Engineer: The target is cytochrome c6 from Methylotuvimicrobium: MSKSLKIALFSALSLTAVGVAQANDVFNKNCVACHAGGKNVMNPDKTLSSESLEKNGVNSLDAIKKLVSEGKSPMPGFASTLSKEEIESVSAYVLEQAKKGW

The starting nanobody is: QVQLVESGGGLVQAGGSLRLSCAASGFTLSNSVAHWYRQAPGKEREWVAAILVANGLTHYADSVKGRFTISRDNAKNTVYLQMNSLKPEDTAVYYCNVLRLAGANILDDYWGQGTQVTVSA

Predicted complex (target, then binder):
């Protein structure tokens, strides 16, 4: 005679990955005092948002590397305190965080 | 429950000194960046100085470099602004701001009520 089939319905819990903020030690030690959350305490109109980077012509890796290396008053340059590799790393981090919306 | 309380403001003659304090309660400063801002009458609030509490790294606005020093005392959970060689142009309400951080991200953005600094000619 008929067998009772118990179907356990598994709800597929979609784990929306909470966007894990990339850690970057160079940023956290050297930049975050002025640029936490992608802001800019010295010049509030020139944030690190994608929109602001584009408006200010610094929306590419090379442009950010140049800015970090040379500085632009009042932001100091970092060529004498960070290696080229560290400057590239933090510049890529800034661009990637801007794309994510910080 | 979280509070930032500024103190130490007052009236001082040009060339004088004041020390502002910003006492934090309800959280510890350890993973924070602290700022001082100021706002003169009829002007936009402007940033003055920053300290990254974890490593003591400081930054200053050009208008105050060499005259002002930001510091912290972790045991007292307090940030300071030592203001030397004061000018009438330094007259403003001074605000303490603390950003509690997780890496580069802002978890909380706290402000004090402000303390008045008046520098007479």
């Amino acid at each position: 005679m008929s067998k009772s089939l118990k179907i356990a319905l598994f709800s597929a819990l979609s784990l929306t990955a909470v966007g894990v903020a990339q850690a970057n030690d160079v940023f956290n030690k050297n930049c975050v005092a002025c640029h936490a959350g992608g802001k800019n305490v010295m010049n509030p109109d020139k944030t690190l948002s994608s929109e602001s980077l584009e408006k200010n012509g610094v929306n590419s890796l090379d442009a950010i590397k140049k800015l970090v290396s040379e500085g632009k008053s009042p932001m100091p340059g970092f060529a004498s305190t960070l290696s080229k590799e560290e400057i590239e790393s933090v510049s890529a981090y800034v661009l990637e965080q801007a794309k994510k919306g910080w | 429950q979280v509070q930032l309380v500024e103190s130490g403001g007052g009236l001082v003659q040009a060339g004088g000194s004041l020390r502002l304090s910003c006492a934090a309660s309800g959280f510890t400063l350890s993973n924070s960046v602290a700022h001082w801002y100021r706002q003169a009458p009829g002007k936009e609030r402007e940033w003055v100085a920053a300290i990254l509490v974890a490593n003591g790294l400081t930054h200053y606005a050009d208008s105050v470099k060499g005259r002002f020093t930001i510091s912290r005392d972790n045991a007292k959970n307090t940030v300071y602004l030592q203001m030397n060689s004061l000018k009438p142009e330094d007259t403003a309400v001074y605000y303490c701001n603390v950003l509690r951080l997780a890496g580069a991200n802002i978890l909380d953005d706290y402000w004090g009520q402000g303390t008045q600094v008046t520098v007479s000619a």

Where do they meet?

Analyst: Mainly along target residues Phe27 to Met42, a helical stretch and the loop after it. The binder uses all three CDRs and framework Trp47, numbered sequentially rather than by an antibody scheme. Every structure and binding effect here is computed, with no binder made or assayed.

Engineer: What does p.His35Gly do in CDR1?

Analyst: It is predicted to bind more weakly. Histidine rests against the target's Val41, and glycine, lacking a side chain, keeps no lasting contact.

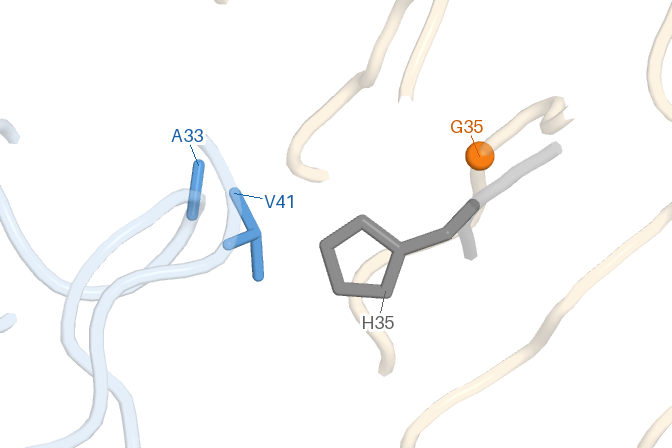
The p.His35Gly site beside target Ala33 and Val41, with old side chains gray, new ones orange and target residues blue. Each close-up shows one of several predicted models, with close polar atoms joined by dashes; the text follows the consensus of the predictions, so the two can differ.

Engineer: And p.Gly103Pro, in CDR3?

Analyst: The predicted effect is strongly negative. Glycine grazes target Asn28 and Val32; proline loses both, and the binder sits differently. Its ring may forbid a backbone shape the loop needs.

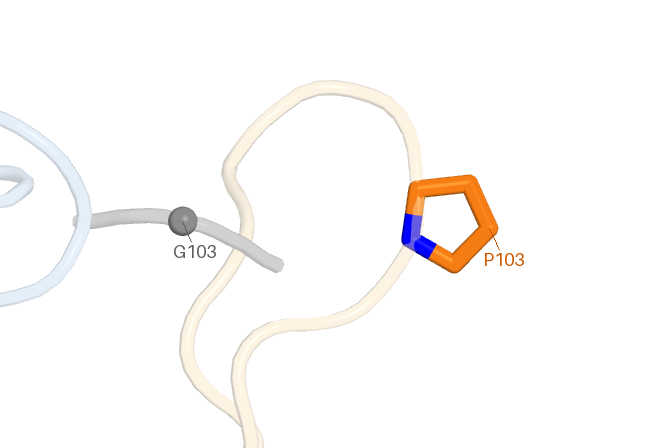
The p.Gly103Pro site, with the old binder laid onto the new pose and no target residue close enough to draw.

Engineer: What about p.His35Phe?

Analyst: It underperforms in silico. Phenylalanine keeps target Val41 and adds Ala33, while binder Leu57 gains Asn30 and His59 gains Met42. Binder Ile106 loses Gly37, however. Histidine's polarity may matter as well as its bulk.

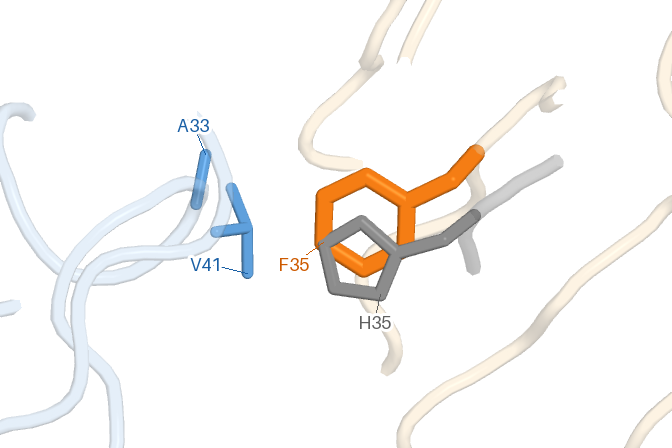
The p.His35Phe site with target Ala33 and Val41.

Engineer: Suppose p.His35Glu comes with p.Ala50Tyr in CDR2?

Analyst: That pair is predicted to bind far more weakly, with no reliable placement. Histidine met target Val41, and alanine skimmed Ala33. Either charge or bulk could clash with those nonpolar neighbors.

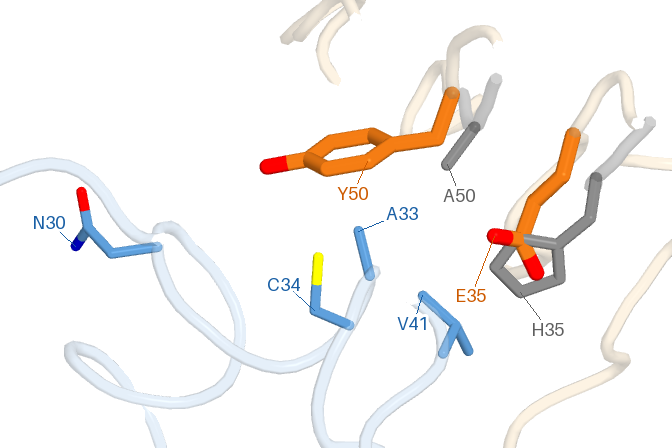
The p.His35Glu and p.Ala50Tyr sites with target Asn30, Ala33, Cys34 and Val41.

Engineer: How does p.Leu52Trp fare in CDR2?

Analyst: It underperforms badly in silico. Leucine lies against target Lys29 and Val32, whereas tryptophan leaves the binding position uncertain. Its double ring may be too wide.

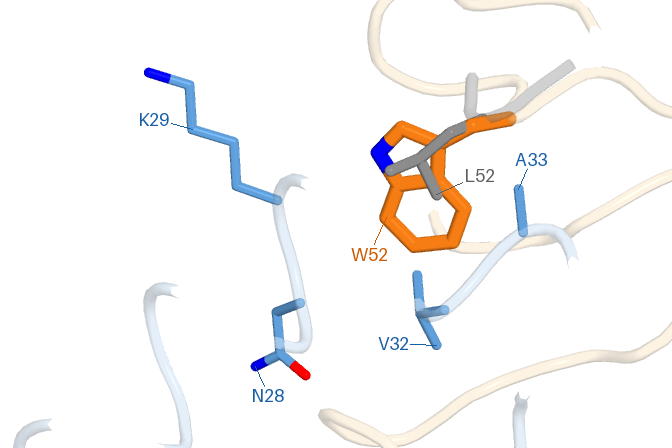
The p.Leu52Trp site with target Asn28, Lys29, Val32 and Ala33.

Engineer: In CDR3, what about p.Leu99Ile with p.Gly103Asp?

Analyst: The predicted effect is sharply negative. Isoleucine loses leucine's faint touch on target Ala36, and aspartate grazes Asn28 but no longer Val32. Binder Ala104 also loses its backbone hydrogen bond to Asn28. Either substitution could have disturbed the loop.

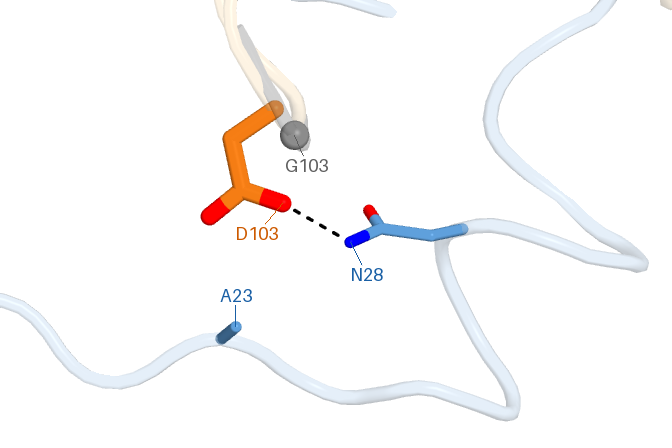
The p.Gly103Asp site with target Ala23 and Asn28.

Engineer: And p.Leu99Gly with p.Leu101Asn?

Analyst: They are predicted to bind much more weakly. Position 99 lets go of target Ala36, and 101 trades Val32 packing for a hydrogen bond to Asn28. Binder Leu52 gains Ala33, but His35 loses Val41, Ala104 its Asn28 bond and Ile106 Gly37. The new bond apparently cannot make up for removing both leucines.

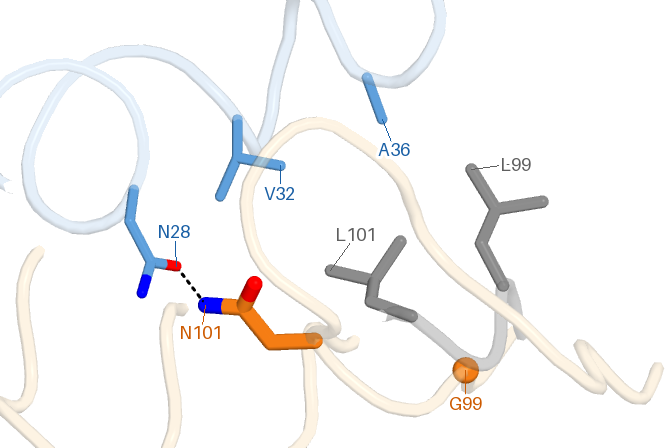
The p.Leu99Gly and p.Leu101Asn sites with target Asn28, Val32 and Ala36.

Engineer: What does p.Leu52Gln do?

Analyst: Predicted binding is about unchanged, so the start remains the incumbent. Glutamine keeps target Val32 and exchanges Lys29 packing for a hydrogen bond to Asn28's backbone, while binder Val33 gains Val32. The spot seems to tolerate a polar tip.

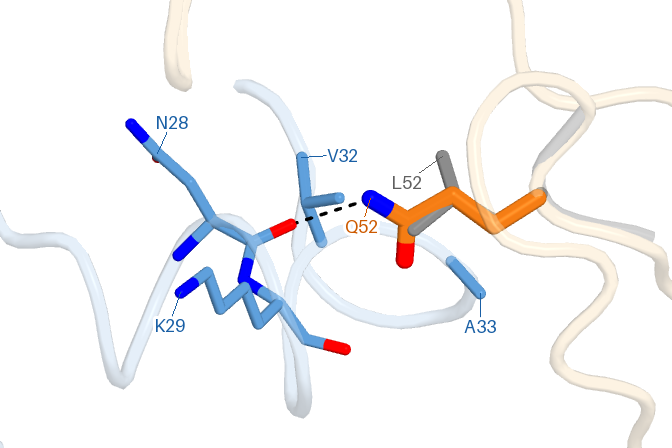
The p.Leu52Gln site with target Asn28, Lys29, Val32 and Ala33.

Engineer: And p.Ala50Arg?

Analyst: It underperforms heavily in silico. Alanine just reaches target Ala33; arginine yields no dependable arrangement. A long, charged side chain probably fits poorly there.

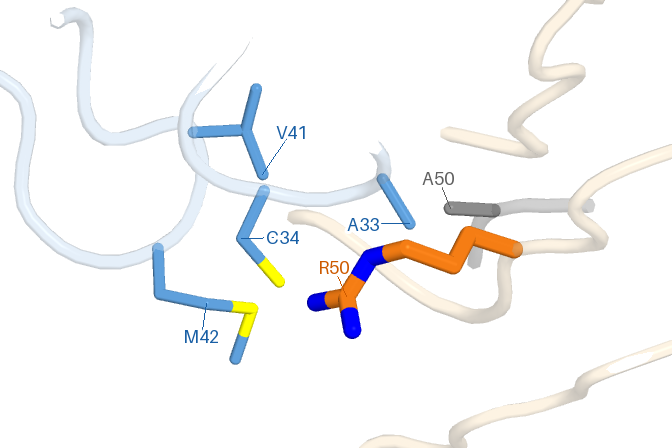
The p.Ala50Arg site with target Ala33, Cys34, Val41 and Met42.

Engineer: Back in CDR3, what about p.Ala104Ser?

Analyst: The predicted effect is neutral. Serine keeps alanine's contact with target Phe27 and its backbone hydrogen bonds to Asn28 and Gly37. It also touches and hydrogen-bonds to Tyr93, perhaps only repaying the cost of taking its hydroxyl out of water.

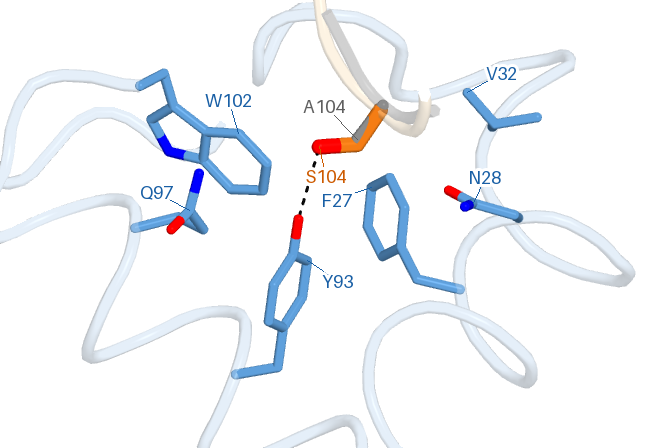
The p.Ala104Ser site with target Phe27, Asn28, Val32, Tyr93, Gln97 and Trp102.

Engineer: And p.Ala104Lys?

Analyst: It is predicted to bind far more weakly. Lysine meets target Val32 but gives up Phe27 and the bonds to Asn28 and Gly37, and binder Ile106 also loses Gly37. A long side chain likely keeps the backbone from nestling in.

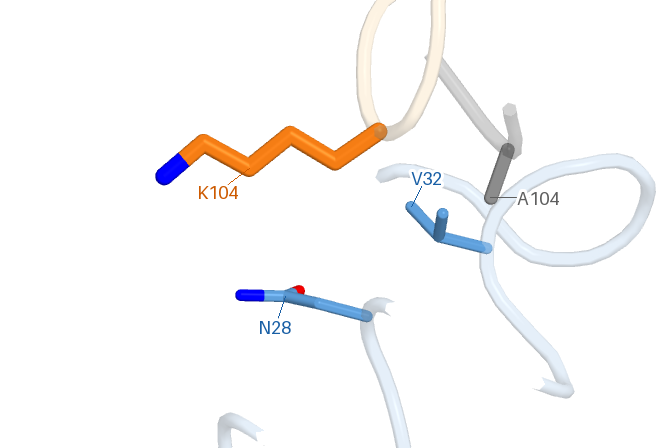
The p.Ala104Lys site with target Asn28 and Val32, the old binder laid onto the new pose.

Engineer: What happens with p.Leu52Tyr plus p.Ala104Gly?

Analyst: The pair outperforms in silico and becomes the incumbent. Tyrosine keeps target Val32 and swaps Lys29 for Asn28. Glycine retains the Gly37 bond but loses Phe27, and the backbone bond to Asn28 passes to binder Gly103. Binder Val33 gains Val32 and Asn105 gains Trp102, though His35 loses Val41. The loop seems to resettle, but neither substitution can be credited alone.

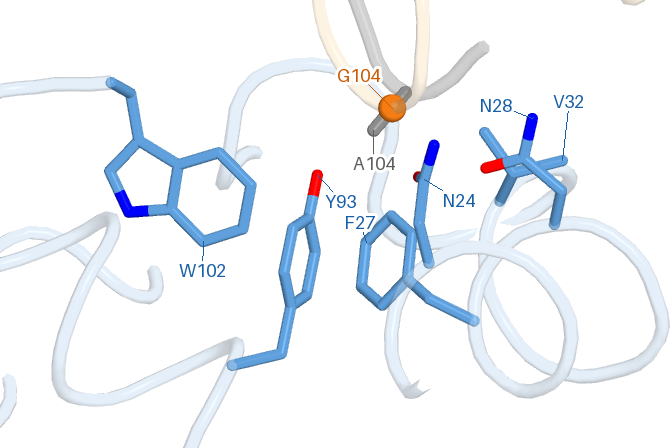
The p.Ala104Gly site with target Asn24, Phe27, Asn28, Val32, Tyr93 and Trp102.

Engineer: From there, what does p.Asn105Gly do?

Analyst: The predicted effect is strongly negative. Asparagine leans on target Trp102; without it, the complex is poorly defined. Three consecutive glycines may also leave CDR3 too floppy.

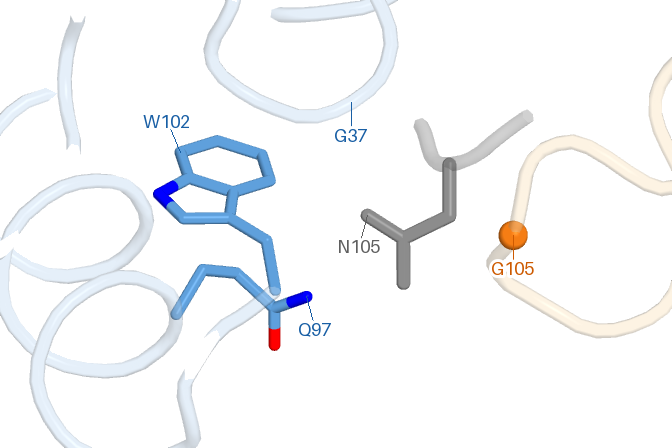
The p.Asn105Gly site with target Gly37, Gln97 and Trp102, the variant laid onto the earlier design's pose.

Engineer: And p.Tyr52Leu with p.Gly103Ser?

Analyst: That combination falls far short of the incumbent in silico. Leucine keeps target Val32 and returns from Asn28 to Lys29. The backbone at 103 bonds to Tyr93 instead of Asn28, which binder Gly104 picks up, and Asn105 loses Trp102. Either substitution could be responsible.

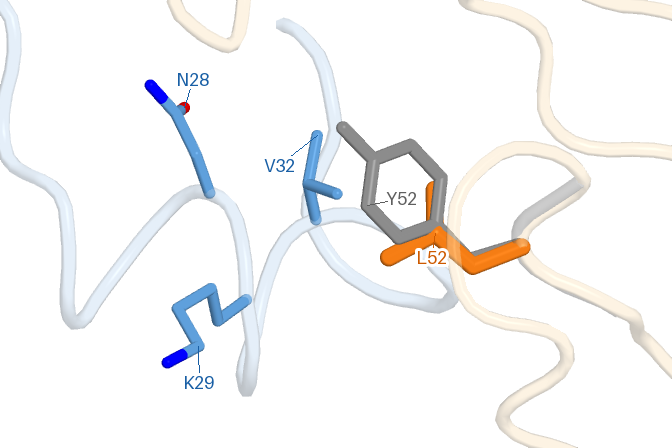
The p.Tyr52Leu site with target Asn28, Lys29 and Val32, the old binder laid onto the new pose.

Engineer: What about p.Gly103Met with p.Gly104Tyr?

Analyst: They are predicted to bind much more weakly, and no trustworthy fit emerges. The glycines' backbones bonded to target Asn28 and Gly37, a close approach that large side chains plausibly obstruct.

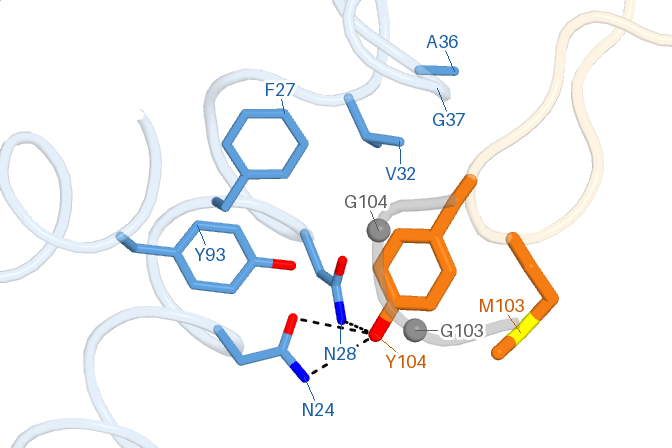
The p.Gly103Met and p.Gly104Tyr sites with target Asn24, Phe27, Asn28, Val32, Ala36, Gly37 and Tyr93.

Engineer: How does p.Tyr52Phe compare?

Analyst: It underperforms by a wide margin in silico. Phenylalanine still meets target Asn28 and Val32, but binder Gly103 loses its Asn28 bond. Tyrosine's hydroxyl appears to matter, although the contacts don't show how.

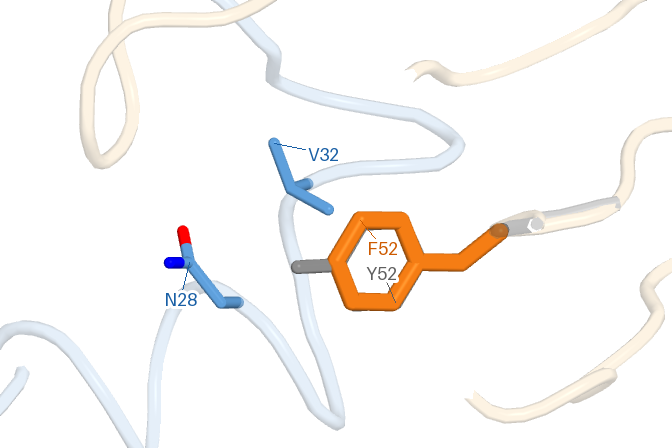
The p.Tyr52Phe site with target Asn28 and Val32.

Engineer: And p.His59Ile, in CDR2?

Analyst: It is predicted to bind more tightly and becomes the incumbent. Histidine by now only brushes target Asn30 and Ala33, whereas isoleucine settles against Cys34 and Met42, whose nonpolar side chains probably suit it. Binder His35 trades a hydrogen bond to Ala33's backbone for Val41 packing, Ala50 closes onto Ala33, and Asn105 bonds to Gln97.

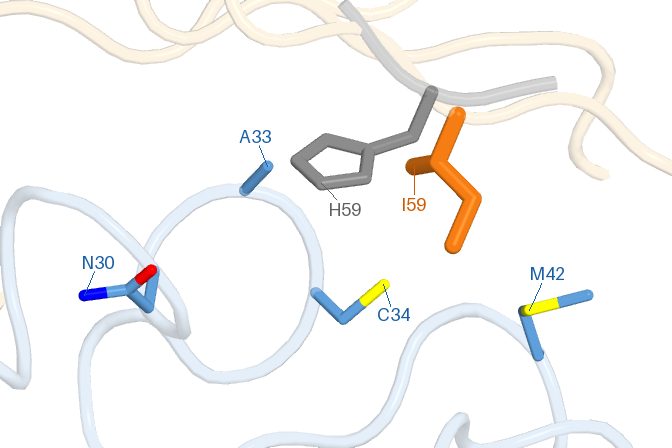
The p.His59Ile site with target Asn30, Ala33, Cys34 and Met42.

Engineer: Which design is best overall?

Analyst: The one carrying p.Leu52Tyr, p.His59Ile and p.Ala104Gly, which outperforms the start in silico and has a confidently modelled interface: QVQLVESGGGLVQAGGSLRLSCAASGFTLSNSVAHWYRQAPGKEREWVAAIYVANGLTIYADSVKGRFTISRDNAKNTVYLQMNSLKPEDTAVYYCNVLRLAGGNILDDYWGQGTQVTVSA

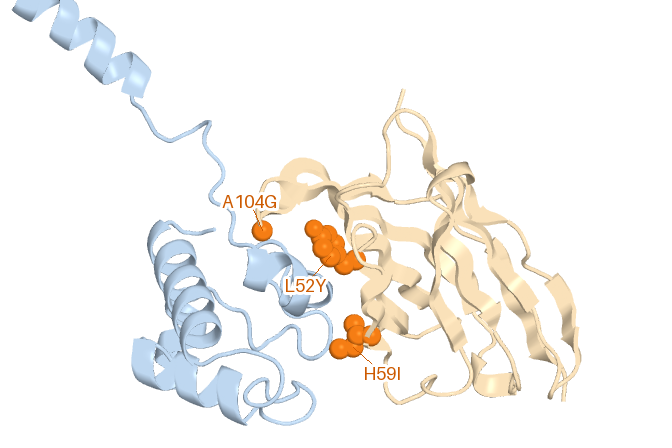
The final complex, target pale blue and binder pale orange, with side chains that differ from the start as orange spheres.

Engineer: So what does this target want from a binder?

Analyst: The predictions favor nonpolar cover for its Val32, Ala33, Cys34, Val41 and Met42, supplied by binder Val33, Trp47, Ala50, Ile59 and Leu101. They favor histidine at 35, beside target Val41, and tyrosine at 52, against Asn28 and Val32.

In CDR3 they favor a compact tip, with glycine at 103 and a small residue at 104, letting the backbone bond to target Asn28, Gly37 and Tyr93. Binder Asn105 reaches Gln97 and Trp102, while Ile106 covers Ala36, Gly37 and Lys39.

They argue against long or bulky side chains at 50 and 104, tryptophan or phenylalanine at 52, proline at 103, and stripping 35 or 105 down to glycine. An added contact is no guarantee of predicted gain, especially when CDR3 loses its backbone hydrogen bonds.